# Fitting a helical minibinder to a DUF1214 domain

A phenylalanine stands on one of the target's strands, with an aliphatic patch to one side and aspartate-bearing loops nearby. The target is a DUF1214 domain-containing protein from Actinomycetes, and the binder is a 72-residue helical miniprotein.

Target sequence: MRHTIEVYVDPGIRIDNGWLVDPNIGVYGDDYLRRASTAAKGLGANRPESAAYPTLFAAADDDGIPTRYRLTFAPGQAPPVDAFWSVTAYDGDGFLVPNDAEIYSVGHRIPVPPAPDGSLVLVIQHADPGPGVPAGSWLPIPDRGTFSLTLRLYAPRTEVLDGSWHPPPLVPVP

Starting binder: SKLRKAFVRRFVRLMRLFKTANKDQKKKIKKAVKKLIREFKKNKSKLSEFFYTQIFKFLTVFLKQIEKALKQ

Modelled complex:
Amino acid sequence: MRHTIEVYVDPGIRIDNGWLVDPNIGVYGDDYLRRASTAAKGLGANRPESAAYPTLFAAADDDGIPTRYRLTFAPGQAPPVDAFWSVTAYDGDGFLVPNDAEIYSVGHRIPVPPAPDGSLVLVIQHADPGPGVPAGSWLPIPDRGTFSLTLRLYAPRTEVLDGSWHPPPLVPVP
Amino acid sequence: SKLRKAFVRRFVRLMRLFKTANKDQKKKIKKAVKKLIREFKKNKSKLSEFFYTQIFKFLTVFLKQIEKALKQ
């Protein structure tokens, strides 16, 4: 076997605000849907069965001190999708993060309530942030090691693929 | 597992360092990323296909960004 990489890396794959964005979006769960998507290429990216999975990796701690993060979609900057979106956290082994609140993703089944200014603020940290943070805004992560976030975008609009919309950076907070 | 945690922690650290790196530091980061890619390929069979694919894409794109920055 060659020493070369077996995974093709499309030249359009980019890191955008720390997110890996792959413009070769997958057709979720159906070969027929992939054939239909291929036949419709050149008509735009708003195919109903298409999905994109921007992926981000980060440290869960700094020298044993759990790191807290915020992910903020500015007003009018929610992910541009025709179906729905969500954010899911995975531990350093690629499994869902066990937690007593049984919160594994936010944005779809658990909607993120907007702040008064219209922004969507996700509180991404191990510890429950307490009653001052709205239900649906907290996404638990591990208290140590690394974690990943998958931003699931179902029926993403053209702006996701061409880069005119940017996923927000994951920002550590004190 | 421990192997995956080590790779992710290393490249997350390199990405943080790159944000404020000067030209000499970018050259060092480039060498470190090339080494990390070689080690990562050697351990492909120890990682899930999804995890391997996403990390490998990250490292490859990051290396291209460093190379572009060094040509400026």
């Amino acid at each position: 076997m060659r020493h070369t990489i077996e995974v093709y890396v499309d030249p359009g794959i980019r890191i955008d605000n720390g997110w890996l964005v792959d413009p070769n979006i997958g057709v979720y769960g159906d070969d027929y849907l992939r054939r239909a998507s291929t036949a419709a290429k050149g008509l735009g990216a708003n195919r109903p069965e298409s999905a994109a999975y921007p992926t981000l990796f980060a440290a869960a701690d700094d020298d044993g001190i759990p790191t807290r993060y915020r992910l903020t979609f500015a007003p009018g900057q929610a992910p541009p999708v025709d179906a729905f979106w969500s954010v899911t956290a995975y531990d350093g082994d690629g499994f869902l993060v066990p937690n007593d609140a049984e919160i594994y993703s936010v944005g779809h089944r658990i909607p993120v309530p907007p702040a008064p200014d219209g922004s969507l603020v996700l509180v991404i940290q191990h510890a429950d942030p307490g009653p001052g943070v709205p239900a649906g805004s907290w996404l638990p992560i591990p208290d140590r090691g690394t974690f990943s976030l998958t931003l699931r975008l179902y029926a993403p609009r053209t702006e996701v693929l061409d880069g005119s919309w940017h996923p927000p950076p994951l920002v550590p907070v004190p | 597992s421990k192997l995956r945690k080590a790779f992710v922690r290393r490249f997350v650290r390199l990405m943080r360092l790159f944000k404020t790196a000067n030209k000499d530091q970018k050259k060092k980061i480039k060498k470190a990323v090339k080494k990390l890619i070689r080690e990562f390929k050697k351990n492909k069979s120890k990682l899930s296909e999804f995890f391997y694919t996403q990390i490998f894409k990250f490292l490859t794109v990051f290396l291209k960004q460093i190379e572009k920055a060094l040509k400026q």

Every structure and outcome here is a model prediction, and experiments might tell a different story. Each candidate carries one or more mutations to the parent, the best design so far.

## Around the target's Phe57

The binder meets the target's Phe57 with helices 1 and 3, and the first candidate combines V8G, K44L and F51W. Binder Val8 lies against target Phe57 and Thr146, binder Phe51 touches target Phe57 and Gly94, and binder Lys44 has no regular partner. The predicted outcome for target engagement is a large loss, with no reliable placement of the binder. Glycine removes a packing side chain and tends to weaken helices, but any of the mutations could contribute.

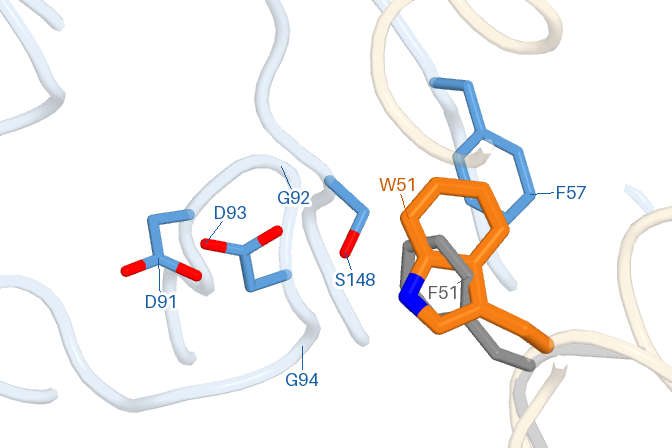
F51W on the parent's pose near target Phe57 and Asp91 to Gly94, with the old side chain gray, the new one orange and target residues blue. Each close-up shows one of several predicted models, with close polar atoms joined by dashes; the text goes by what most predictions agree on, which may be fewer bonds.

R16K changes a helix 1 residue that makes no consistent contact. Compared with the parent, this candidate shows essentially no change in predicted affinity. The lysine also stays clear of the target, as might be expected of a conservative swap outside the interface, and the parent stays.

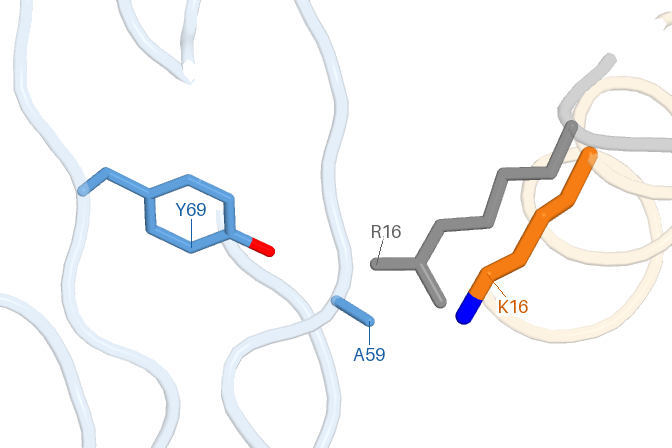
R16K, with target Ala59 and Tyr69.

F51M alone replaces the binder ring that touches target Phe57 and Gly94. The modelled effect on binding is about neutral, so it is not kept. Methionine lets go of Gly94 but still meets Phe57, suggesting that a flexible nonpolar side chain can do this job.

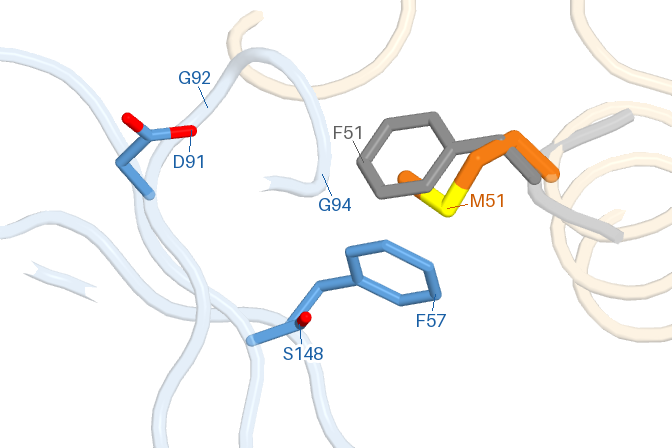
F51M, with target Phe57, Gly92 and Gly94.

## The Asp22 edge and the Asp93 loop

K57R alters a helix 3 lysine that rests on target Ile13 and Leu20 and forms a salt bridge with target Asp22. The computed outcome is a large improvement, and this candidate becomes the parent. Arginine keeps Leu20 and Asp22, and its broad guanidinium group may pair better with the carboxylate. The whole binder also shifts, bringing its Lys5 into a salt bridge with target Asp61, so the benefit may not be purely local.

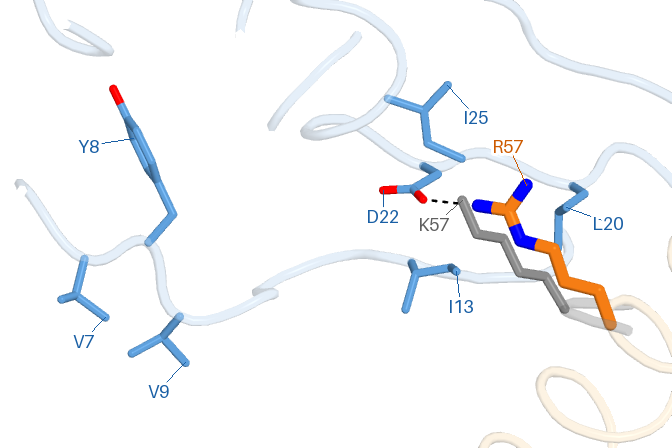
K57R, with target Ile13, Leu20 and Asp22.

Next come R4N, F50N and Q54I together. Binder Arg4 pairs with target Asp93 and hydrogen-bonds to the Gly92 backbone. Binder Phe50 covers target Phe57 and Gly92 to Gly94, while binder Gln54 leans on Phe57. Against the parent, predicted affinity falls. Ile54 maintains the Phe57 contact, but both asparagines only graze the target. A looser hold on the Asp93 loop is a plausible cause, though the mutations cannot be separated.

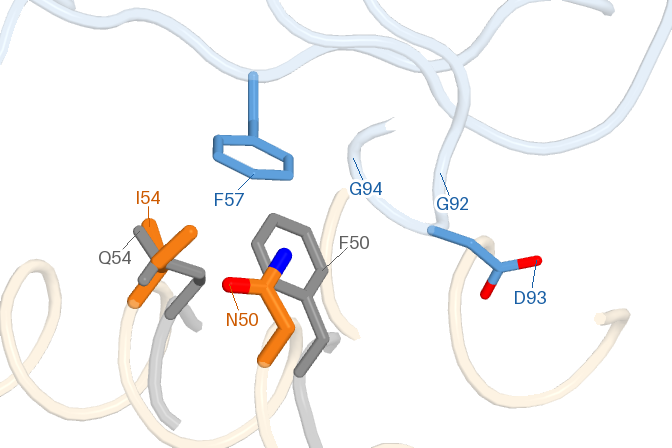
F50N and Q54I, with target Phe57, Gly92, Asp93 and Gly94.

## Helix 1 along Phe57 to Asp62

V8A trims the binder valine that now sits on target Phe57, Ala58 and Thr146. The predicted effect is strongly unfavorable for binding, and no convincing pose emerges. Alanine suits helices well, so the likely problem is the missing nonpolar bulk.

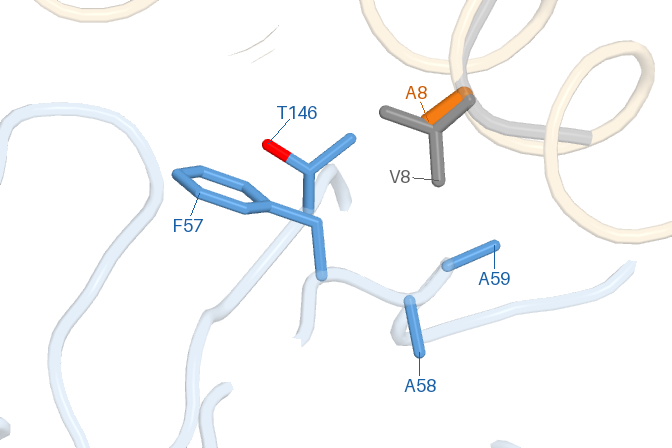
V8A on the parent's pose, with target Phe57, Ala58, Ala59 and Thr146.

Another candidate joins V8A with K5Y and R57D. Besides Val8's packing, this involves binder Lys5, which touches target Ala59 and Gly145 and pairs with Asp61, and binder Arg57, on target Leu20 and Asp22. The modelled outcome is a large loss, again without a dependable pose. An aspartate facing Asp22 should be repelled, but V8A alone already does severe damage, so we learn little about the other mutations.

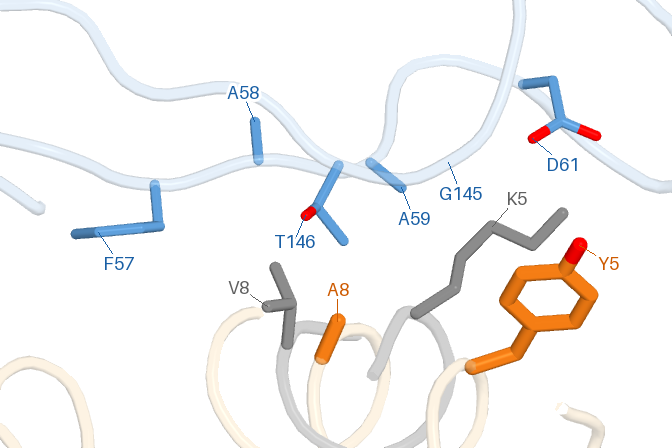
K5Y and V8A on the parent's pose, with target Phe57, Ala59, Asp61 and Thr146.

R9H replaces a binder arginine that hydrogen-bonds to the backbone of target Asp61 and pairs with Asp62. Relative to the parent, computed affinity is about the same, and the mutation is dropped. Histidine gives up both links and settles against target Ala59. That packing may compensate, and binder Lys5 is still available to the acidic loop.

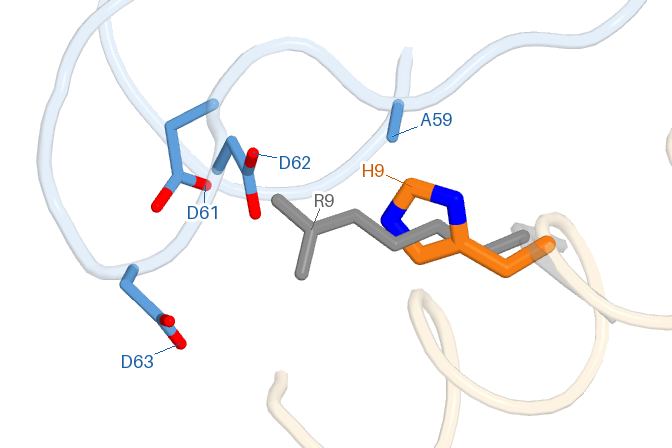
R9H, with target Ala59, Asp61, Asp62 and Asp63.

R16V revisits binder Arg16, which in this parent just brushes target Pro172. Its predicted effect on binding is roughly neutral, and the parent stands. Valine finds no lasting partner, reinforcing the impression that this position contributes little.

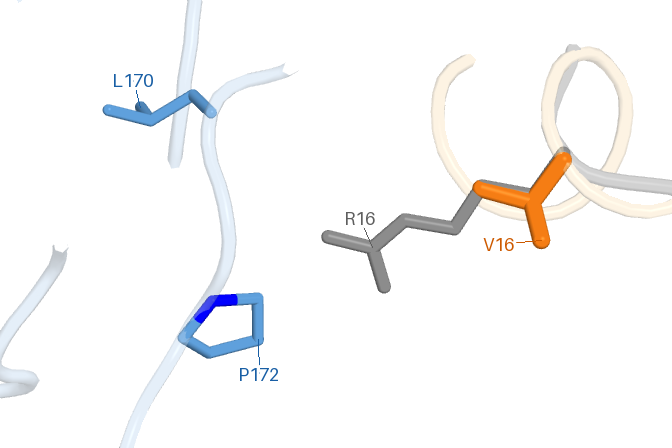
R16V, with target Leu170 and Pro172.

## Between the Asp93 and Asp61 loops

F50T puts a small polar residue in place of the binder ring spanning target Phe57 and Gly92 to Gly94. The computed outcome for engagement is a large loss. Threonine makes no stable contact, the binder shifts, and its Arg4 loses the salt bridge to target Asp93. Glycines leave the backbone exposed, and a broad ring is probably much better at covering it.

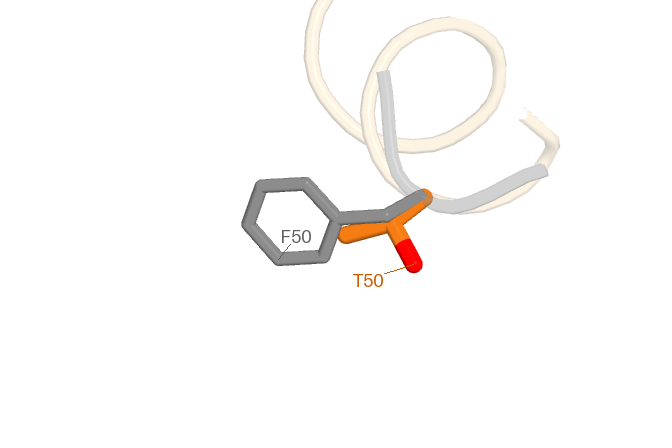
F50T, with the parent overlaid on the candidate's pose.

K5L removes the binder lysine that lies along target Ala59 and Gly145 and pairs with Asp61. Compared with the parent, the candidate gains predicted affinity, so it is the new parent. Leucine packs on target Ala59 and Thr146, and binder Phe51 now reaches Thr146 too. Nonpolar packing here seems to be worth more than the salt bridge.

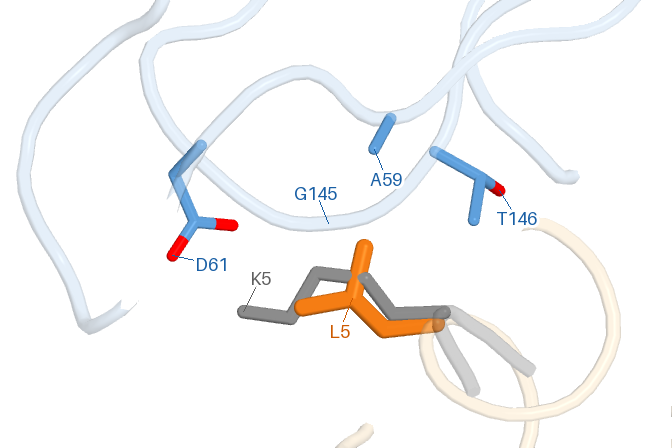
K5L, with target Ala59, Asp61, Gly145 and Thr146.

F51E brings a negative charge to the binder position now touching target Thr146. The modelled effect on binding is strongly unfavorable. The glutamate lands close to target Asp93, and binder Ser48 loses its hydrogen bond to that residue. Since methionine was tolerated earlier, charge repulsion is a likelier explanation than loss of the ring.

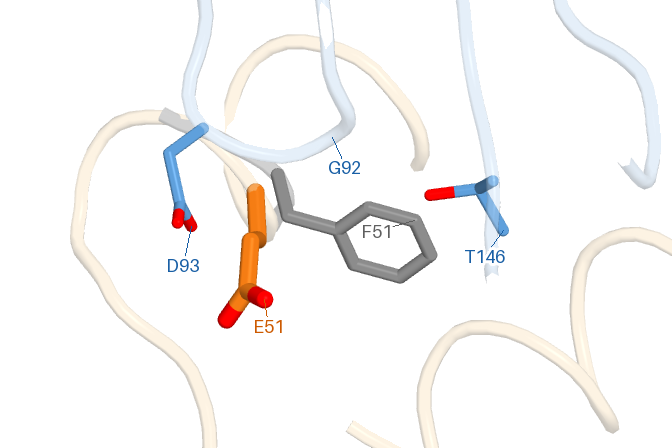
F51E, with target Gly92, Asp93 and Thr146.

R4A, L5M and R9H arrive together on helix 1. In the parent, Arg4 pairs with target Asp93, Leu5 sits on target Ala59 and Thr146, and Arg9 holds target Asp61 and Asp62. The predicted outcome is a large loss. The binder adopts a different pose, with Met5 on target Phe57, Ala58 and Thr146, Ala4 skimming the surface and His9 out of contact. Losing salt bridges to both loops at once may be responsible, but no single mutation can be blamed.

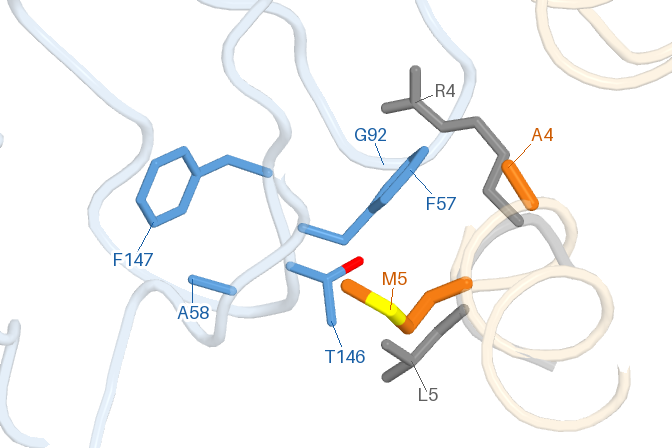
L5M and R4A, with the parent overlaid on the candidate's pose near target Phe57, Ala58, Gly92 and Thr146.

R9A alone removes the binder side chain that reaches the backbone of target Asp61 and the carboxylate of Asp62. Next to the parent, the candidate shows a steep drop in computed affinity. Alanine has no steady partner, and the binder docks differently. Why was histidine tolerated earlier? It offered some packing, and that parent still had Lys5. With leucine there, Arg9 may have become the main tether to this loop.

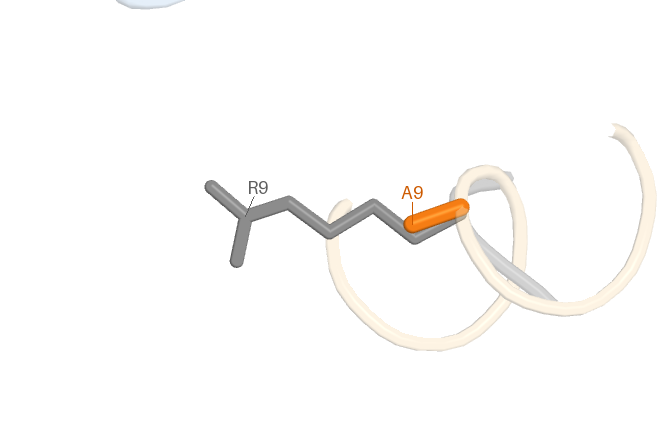
R9A, with the parent overlaid on the candidate's pose.

## Helix 3 from Ile13 to Phe57

V61M lengthens a binder side chain nestled among target Ile13, Arg14, Ile15 and Leu20. The predicted effect is strongly unfavorable for binding, and the binder has no trustworthy pose. Both residues are nonpolar, so shape is the probable issue: compact valine may fit where methionine crowds the strand.

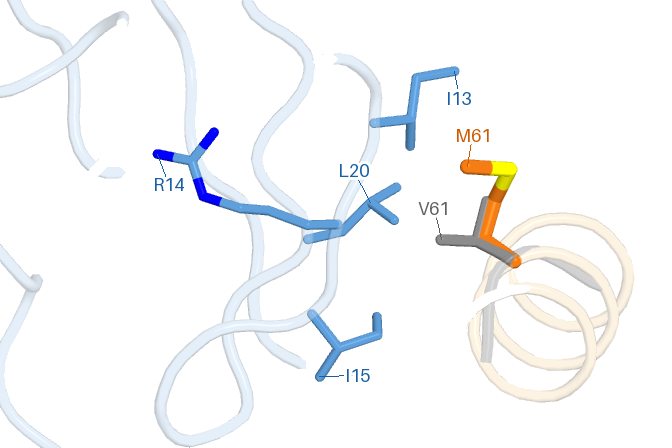
V61M on the parent's pose, with target Ile13, Arg14, Ile15 and Leu20.

K19R, F51Y and F58Y are all conservative swaps. Binder Lys19 hydrogen-bonds to target Asn17, binder Phe51 touches target Thr146, and binder Phe58 lies among target Ile15, Leu20 and Thr55 to Phe57. The modelled outcome for engagement is a large loss. Tyr58 gains a hydrogen bond to the backbone of target Gly18, but Arg19 and Tyr51 make only glancing contact, and binder Met15 leaves target Ile15 and Gly18. These scattered losses may outweigh the new bond, though which mutation causes them is unclear.

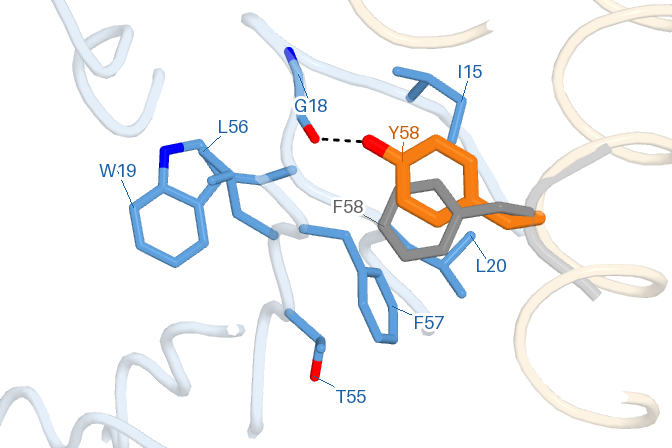
F58Y, with target Ile15, Gly18, Leu20 and Phe57.

F50W, F58V and K71A all fall on helix 3. Binder Phe50 covers target Phe57 and Gly92 to Gly94, Phe58 spreads from target Ile15 and Leu20 to Phe57, and Lys71 has no regular contact. Compared with the parent, the candidate shows a gain in predicted affinity and is carried forward. Trp50 covers the same residues with a larger ring, Val58 keeps only Phe57, and Ala71 stays off the target. Better coverage of the loop is an appealing explanation, but no mutation is isolated, and the contacts do not show whether Val58 helps.

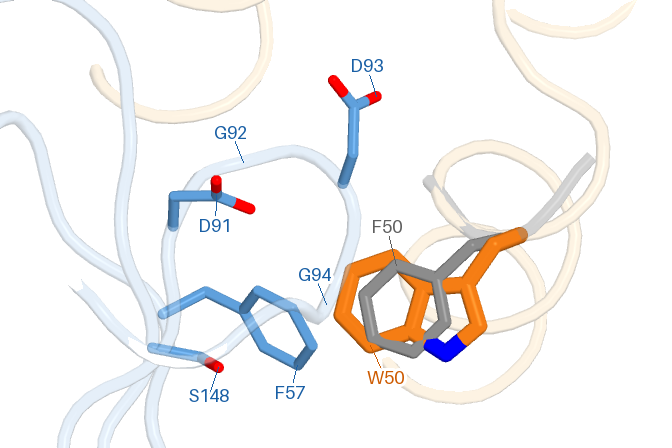
F50W, with target Phe57, Gly92, Asp93 and Gly94.

## What the target wants

That last candidate is the best overall. It carries K5L, F50W, K57R, F58V and K71A, has a confidently modelled interface, and is predicted to bind far better than the starting design.

Final binder: SKLRLAFVRRFVRLMRLFKTANKDQKKKIKKAVKKLIREFKKNKSKLSEWFYTQIFRVLTVFLKQIEKALAQ

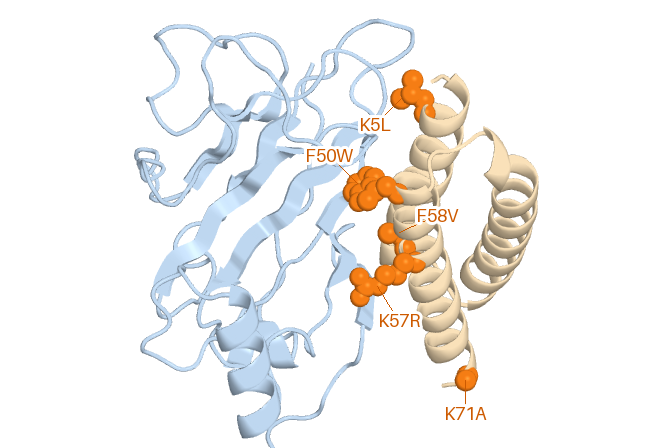
The final complex, with the target pale blue, the binder pale orange and side chains changed from the start shown as orange spheres.

The predictions favor a largely nonpolar center around target Phe57, which binder Phe11, Trp50, Gln54, Ile55 and Val58 surround. Binder position 50 does best with a large aromatic that also covers target Gly92 to Gly94. Leucine at binder position 5 and valine at 8 suit the surface around target Ala58, Ala59 and Thr146, while valine at 61 fits the Ile13 to Leu20 patch.

At the rim, they favor binder arginines: Arg57 toward target Asp22, Arg9 toward the Asp61 loop and, on less direct evidence, Arg4 toward Asp93. Binder position 16 appears permissive, and 51 accepts phenylalanine or methionine.

They argue against shrinking binder Val8, lengthening Val61 to methionine, putting a small polar residue at 50, cutting Arg9 to alanine once Lys5 is gone, or placing an acid at 51 beside the target's Asp93.